A nanobody against an ArsR/SmtB family transcription factor

A helical leucine of the target lay at the centre of the site, with side chains from all three of the starting nanobody's complementarity-determining regions (CDRs) resting against it. The target was an ArsR/SmtB family transcription factor from an unclassified Streptomyces, possibly one domain of it. All structures and binding changes described here were predicted by computation, and none was checked by measurement.

Target sequence: MKVQVASVGAAEVDRAVAVLRAAADPTRYRLLCLLDGQELPVSALAGLLGAQVAAVSQHLARLRKLGLVRARREGTRVYYRTGPAGIRRLLEDAALLADACEEGGHDVDPASSGRYA

Starting nanobody: QVQLVESGGGLVQPGGSLRLSCAASGFTGDLLAMGWYRQAPGKQRELVARFFTRHLREYADSVKGRFTISGDNAKNTVYLQMNSLKPEDTAVYYCNAIVYDPDSPPGISDYWGQGTQVTVSS

The predicted pose of the binder on its target:
Amino acid sequence: MKVQVASVGAAEVDRAVAVLRAAADPTRYRLLCLLDGQELPVSALAGLLGAQVAAVSQHLARLRKLGLVRARREGTRVYYRTGPAGIRRLLEDAALLADACEEGGHDVDPASSGRYA
Amino acid sequence: QVQLVESGGGLVQPGGSLRLSCAASGFTGDLLAMGWYRQAPGKQRELVARFFTRHLREYADSVKGRFTISGDNAKNTVYLQMNSLKPEDTAVYYCNAIVYDPDSPPGISDYWGQGTQVTVSS
């Protein structure tokens, strides 16, 4: 029993950690936010972030390697979008946790729980 | 013709509150971000807050915890709730919109409102 569960859990942990590491960079987090529900070319993403196209392209390549974004070519432009539907939920939960941690030094007050989402 | 219609400015006492709103219309392409900048007399225009999505908002350090930006994408509208106002917040507040249109190189364009005066004075 324990051996089988540990084997399966280790592979799943490694994949989950890779996703979290990819999203843990401020630029990559912003890129995932900007691509939530929309498809944009690198030049628009760079303009929105005030960053160089080459730097944004490198971040997108890291996200694409893990399947977190997908690329589509249209003529001379390459458009990006988020790959899995769950990206939105991940970003929402991260923001909610960040708010809860900022309010806390103490246990969360039940009256304050209605402020999330 | 692109229009940014601002409202909500005025005179308020220190510690008071105001709510600014701005609606964008008349653009082609996709509205990607809206925000507020301010300019006090003799100062440079500075970012106050910018709304990209519910999960990506940016604030100037001087307004964090006091100002909240929110958006209504269905109406192409942004709101700035300004609480605990200080005399240092006195400025003309300008609405800004960032639009992407692939048919209008370079694709990204900024649009600005005419500004609304906020005065915090005893």

Residues are numbered sequentially along each chain, rather than by an antibody scheme. Each round edited the parent, the best design up to that point.

1. Three CDR2 edits came together: R to K at position 50, F to V at 52 and L to N at 56. R50 had grazed target L48, F52 had packed on L34 and L48, and L56 on R30, C33 and L34. Once these were introduced, the nanobody became a weaker predicted binder. No reliable pose emerged. Lost hydrophobic coverage was a plausible cause, though no edit was isolated.

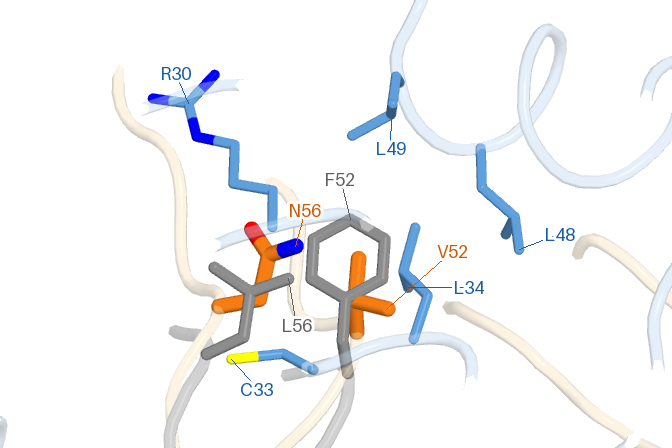
L to N at 56 and F to V at 52 beside target R30, C33, L34 and L48, with old side chains gray, new ones orange and target residues blue, as in every close-up. Each close-up shows one of several predicted models, with close polar atoms joined by dashes; some don't hold up in repeat predictions, and the text doesn't count them.

2. In CDR3, the edit was Y to F at position 100, where tyrosine had packed on target P41 and A44. For predicted binding, it was inconsequential. Phenylalanine kept both contacts, suggesting that the hydroxyl was dispensable, although binder R54 lost its salt bridge to target E92.

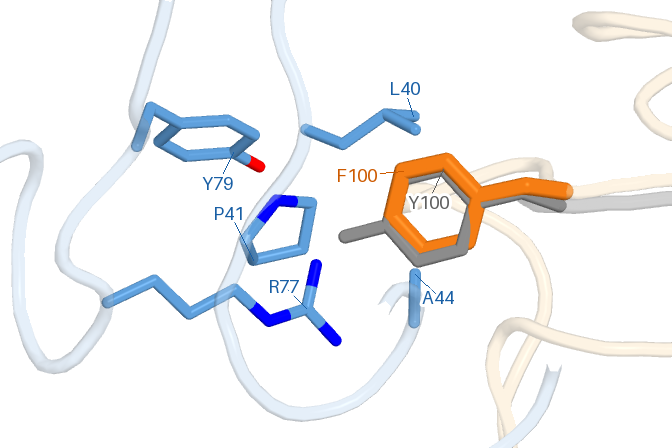
Y to F at 100, with target P41, A44 and Y79.

3. The edits were R to S at position 54 and H to G at 55 in CDR2, with V to L at 99 in CDR3. R54 had paired with target E92 while lying near the like-charged R88, H55 had packed on E92, and V99 had no steady contact. When these were modelled, the complex was destabilized. The binder could not be placed with confidence, leaving the cause unresolved.

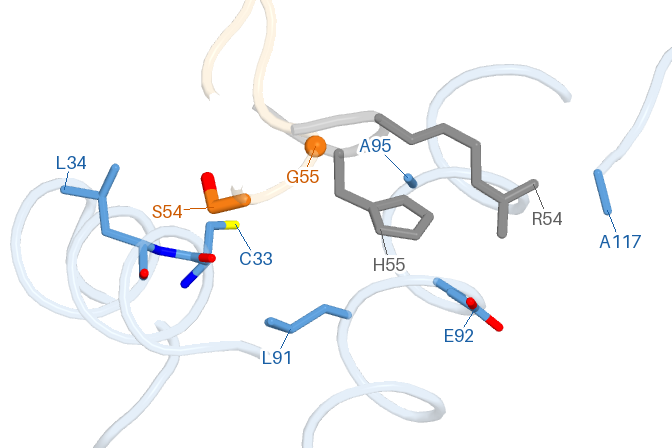
R to S at 54 and H to G at 55, overlaid on the parent's pose near target L34 and E92.

4. Y to I at position 100 removed the ring lying on target P41 and A44. Introduced into this binder, it was a predicted setback, and no dependable pose was found. Since phenylalanine had been tolerated, the proline surface probably suited a flat ring better than a branched side chain.

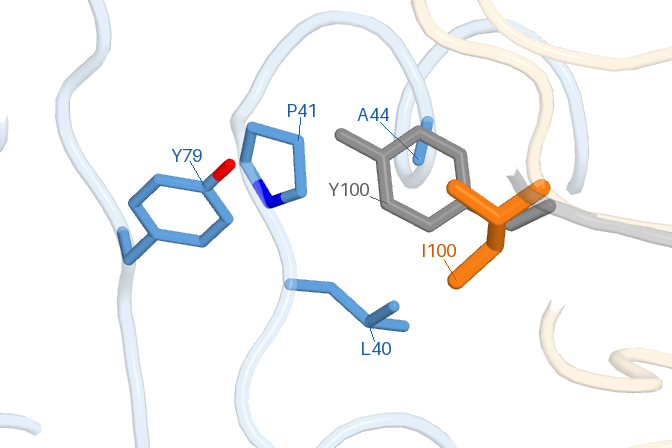
Y to I at 100, overlaid on the parent's pose beside target P41 and A44.

5. I to L at position 108 altered a CDR3 residue that had packed on target A44. The variant, modelled with the target, was seemingly a much stronger binder and became the parent. Leucine reached both A44 and G47. Branching farther from the backbone may have let it settle against the flat helical surface that these small residues offered.

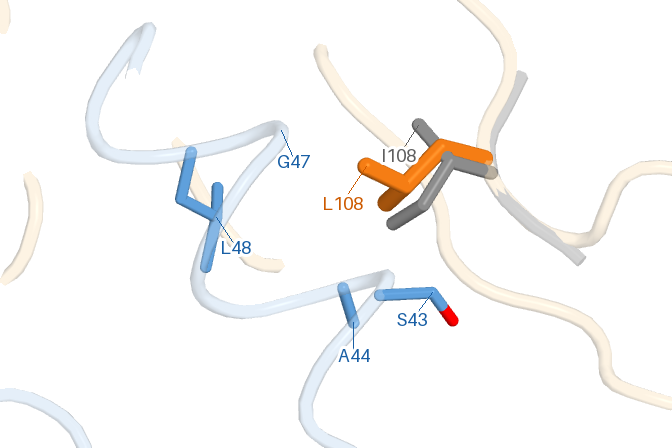
I to L at 108, with target A44, G47 and L48.

6. Each CDR received an edit: L to E at position 32, F to I at 52 and P to Q at 102. L32 had packed on target L40 and L48, F52 on L34 and L48, and P102 had made a backbone hydrogen bond to R77. Once these were introduced, the nanobody became a weaker binder in the prediction. The pose shifted, E32 hydrogen-bonded to target Q38 but left L40, I52 only grazed its leucines, and Q102 made no steady contact. The new bond apparently could not offset these losses.

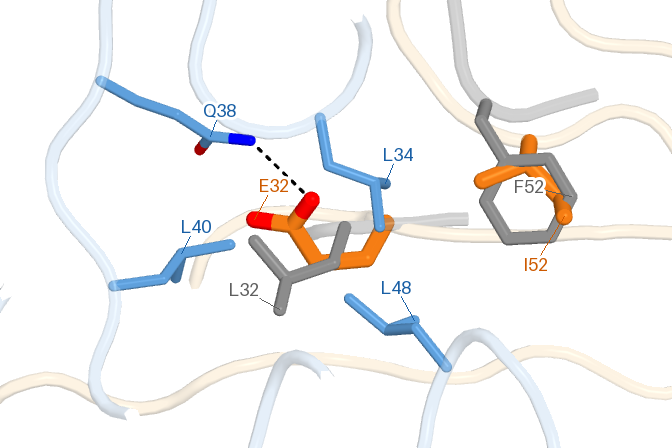
L to E at 32 and F to I at 52, with target L34, Q38, L40 and L48.

7. Y to I at position 100 was tried in the current parent, where the ring touched target P41, A44 and Y79. For predicted binding, it was very harmful. Again no trustworthy pose resulted, reinforcing the apparent need for an aromatic ring.

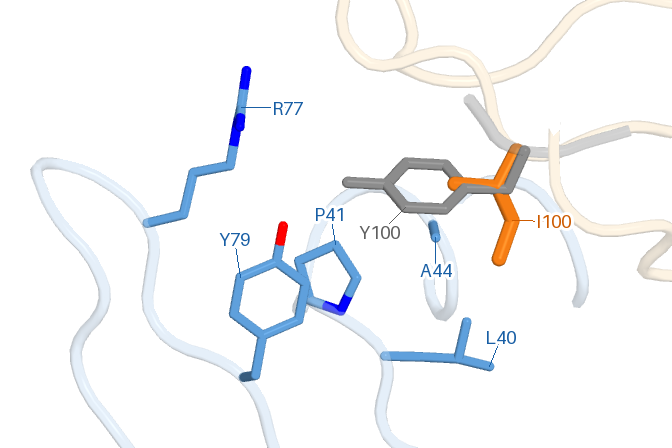
Y to I at 100, overlaid on the parent's pose near target P41, A44 and Y79.

8. D to R at position 30 reversed the charge of a CDR1 residue with no steady target contact. When this was modelled, the complex was stabilized, and the edit was kept. The arginine hydrogen-bonded to the backbone of target E39, and its length and charge probably suited that acidic loop. The pose also shifted: binder R54 gained packing on L34 and Q38 and a hydrogen bond to the D36 backbone, while binder H55 left E92.

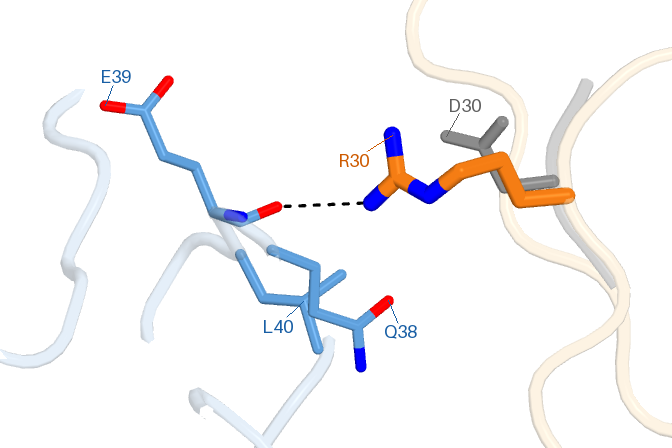
D to R at 30, with target Q38, E39 and L40.

9. L to F at position 56 enlarged the CDR2 residue lying on target R30, C33 and L34. Introduced into this binder, it was a setback for computed binding. Phenylalanine kept those contacts and added L49, but binder R54 lost its hold on L34, D36 and Q38. The larger ring may have displaced the neighbouring part of the loop.

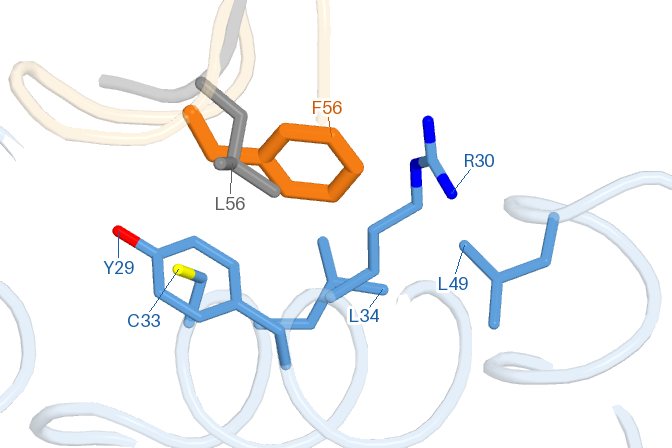
L to F at 56, with target R30, C33, L34 and L49.

10. The edits were R to V at position 54, P to S at 106 and G to D at 107. R54 had touched target C33, L34, D36 and Q38, whereas the two CDR3 residues had no steady contacts. The modelled variant was seemingly a stronger binder and became the parent. V54 packed on L34 and made a backbone hydrogen bond to R88, while S106 merely brushed S43 and A44. D107 lay against P41, S43, A44 and R77, hydrogen-bonding to S43 and forming a salt bridge with R77. Binder Y100 left A44 and hydrogen-bonded to Y79. The aspartate's contacts offered a likely explanation, but the credit could not be divided.

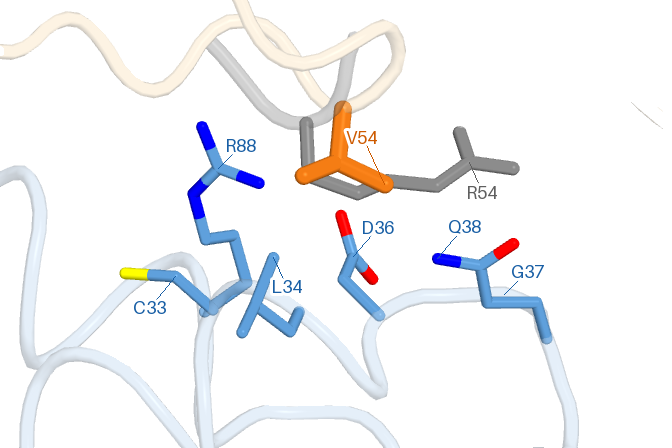
R to V at 54, with target C33, L34, D36 and R88.

11. R to T at position 57 accompanied V to F at 99 and Y to F at 100. Only Y100 had steady contacts, with target P41 and Y79. Once these were introduced, the predicted binding became neither tighter nor weaker, and the parent stayed. F100 packed on both partners and binder L108 gained L48, while positions 57 and 99 remained uninvolved.

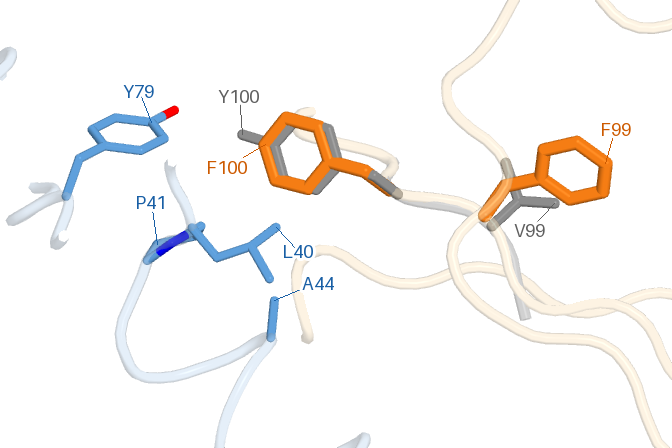
Y to F at 100 and V to F at 99, with target P41 and Y79.

12. The edits were H to G at position 55, P to D at 105 and D to Q at 110. H55 had grazed target R88, and the two CDR3 residues had no steady partners. For computed binding, the set was inconsequential. None of the replacements engaged the target, consistent with peripheral positions.

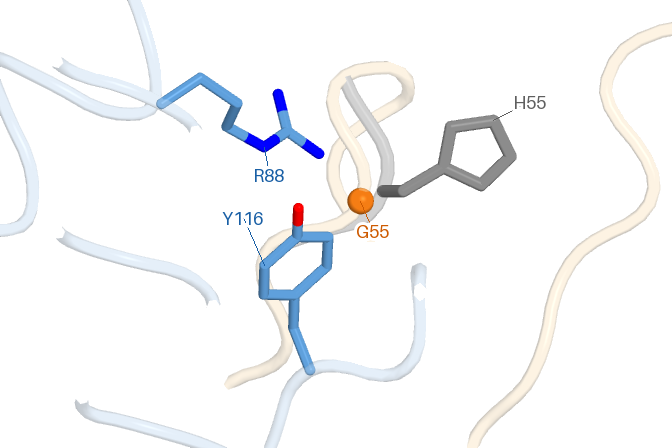
H to G at 55, with target R88 and Y116.

13. Y to F at position 100 was made alone, at the residue that packed on target P41 and hydrogen-bonded to Y79. When it was modelled, the complex was essentially unaffected, and tyrosine was retained. Phenylalanine packed on both residues, so the hydrogen bond seemed to add little.

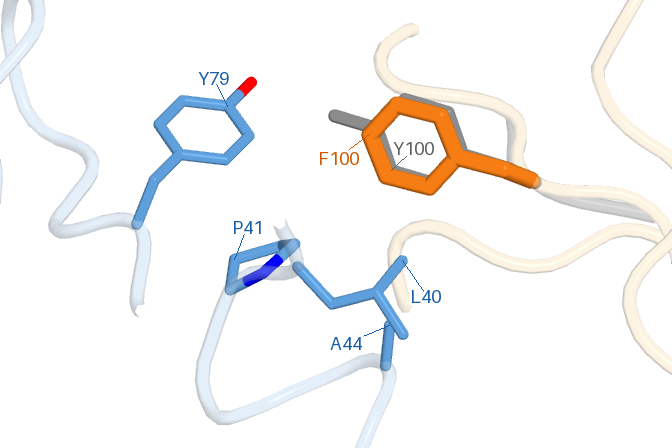
Y to F at 100, with target P41, A44 and Y79.

14. D to K at position 107 reversed the charge that had paired with target R77 and hydrogen-bonded to S43. Introduced into this binder, it was a severe predicted setback. Lysine lost the aspartate's contacts and placed a positive charge near R77, where repulsion was likely. Binder V54 also lost L34 and R88, and Y100 its bond to Y79, suggesting a disturbance across the interface.

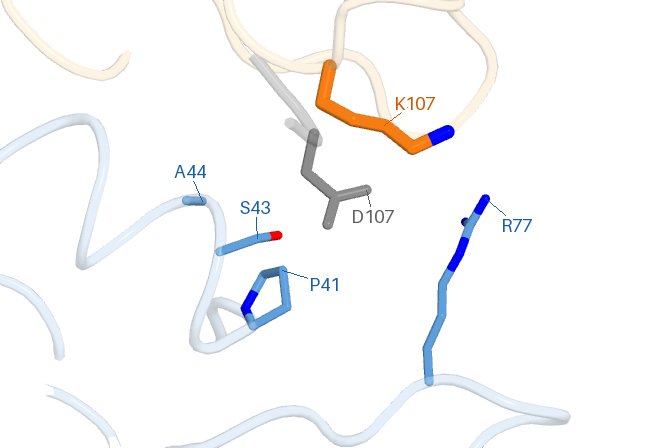
D to K at 107, with target P41, S43, A44 and R77.

15. V to T at position 54 altered the residue that packed on target L34 and bonded through its backbone to R88. The modelled variant was seemingly no different as a binder and was not adopted. Threonine instead hydrogen-bonded to the C33 backbone and packed on D36, apparently an even exchange.

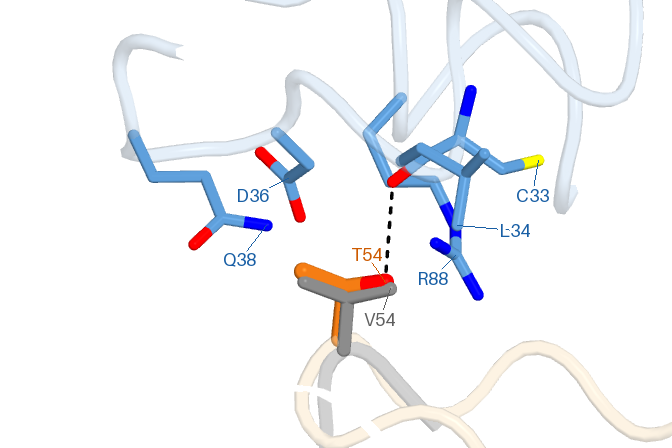
V to T at 54, with target C33, L34, D36 and R88.

16. The edits were L to W at position 32, L to Q at 56 and D to Y at 107. L32 had packed on target L40 and L48, L56 on R30 and C33, and D107 had engaged P41, S43, A44 and R77. Once these were introduced, the nanobody became a far weaker predicted binder. No credible pose remained. Added bulk, added polarity or the lost charge could each have contributed.

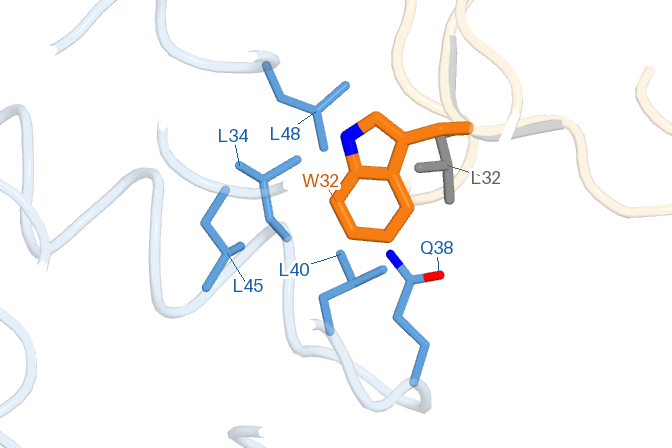
L to W at 32, overlaid on the parent's pose near target L34, L40 and L48.

The best design came from round 10. It carried D to R at position 30, R to V at 54, P to S at 106, G to D at 107 and I to L at 108. Its interface was confidently modelled, and its predicted binding was far better than at the start.

Final nanobody: QVQLVESGGGLVQPGGSLRLSCAASGFTGRLLAMGWYRQAPGKQRELVARFFTVHLREYADSVKGRFTISGDNAKNTVYLQMNSLKPEDTAVYYCNAIVYDPDSPSDLSDYWGQGTQVTVSS

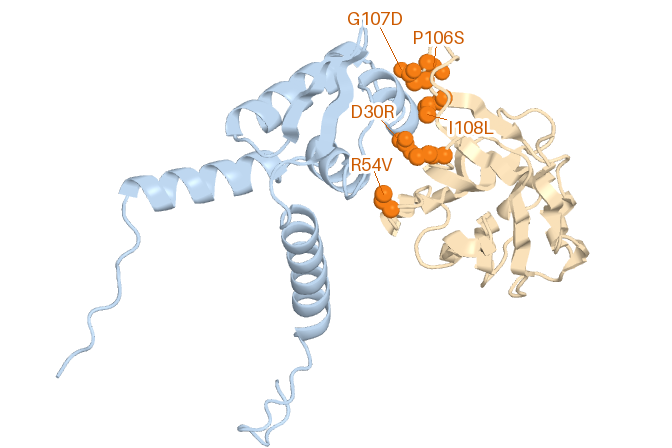
The final complex, with the target pale blue, the binder pale orange and side chains differing from the start as orange spheres.

The predictions favored a hydrophobic centre bordered by matched polar contacts. Binder L32, F52 and I98 covered target L48 and neighbouring leucines, while L56 lay on target R30 and C33. Around them, binder R50 bonded to the L48 backbone, E58 paired with target R30, and the P102 backbone bonded to R77, though none of these three was tested alone. The clearest preferences were leucine at binder position 108 against target A44 and G47, an aromatic ring at 100 against P41, aspartate at 107 facing S43 and R77, and arginine at 30 reaching the E39 loop. Position 54 accepted valine or threonine, and 55, 57, 99, 105 and 110 appeared permissive. The models argued against a positive charge at 107, isoleucine at 100 and phenylalanine at 56, and, less certainly because those edits came in groups, against replacing L32, shrinking F52 or making position 56 polar.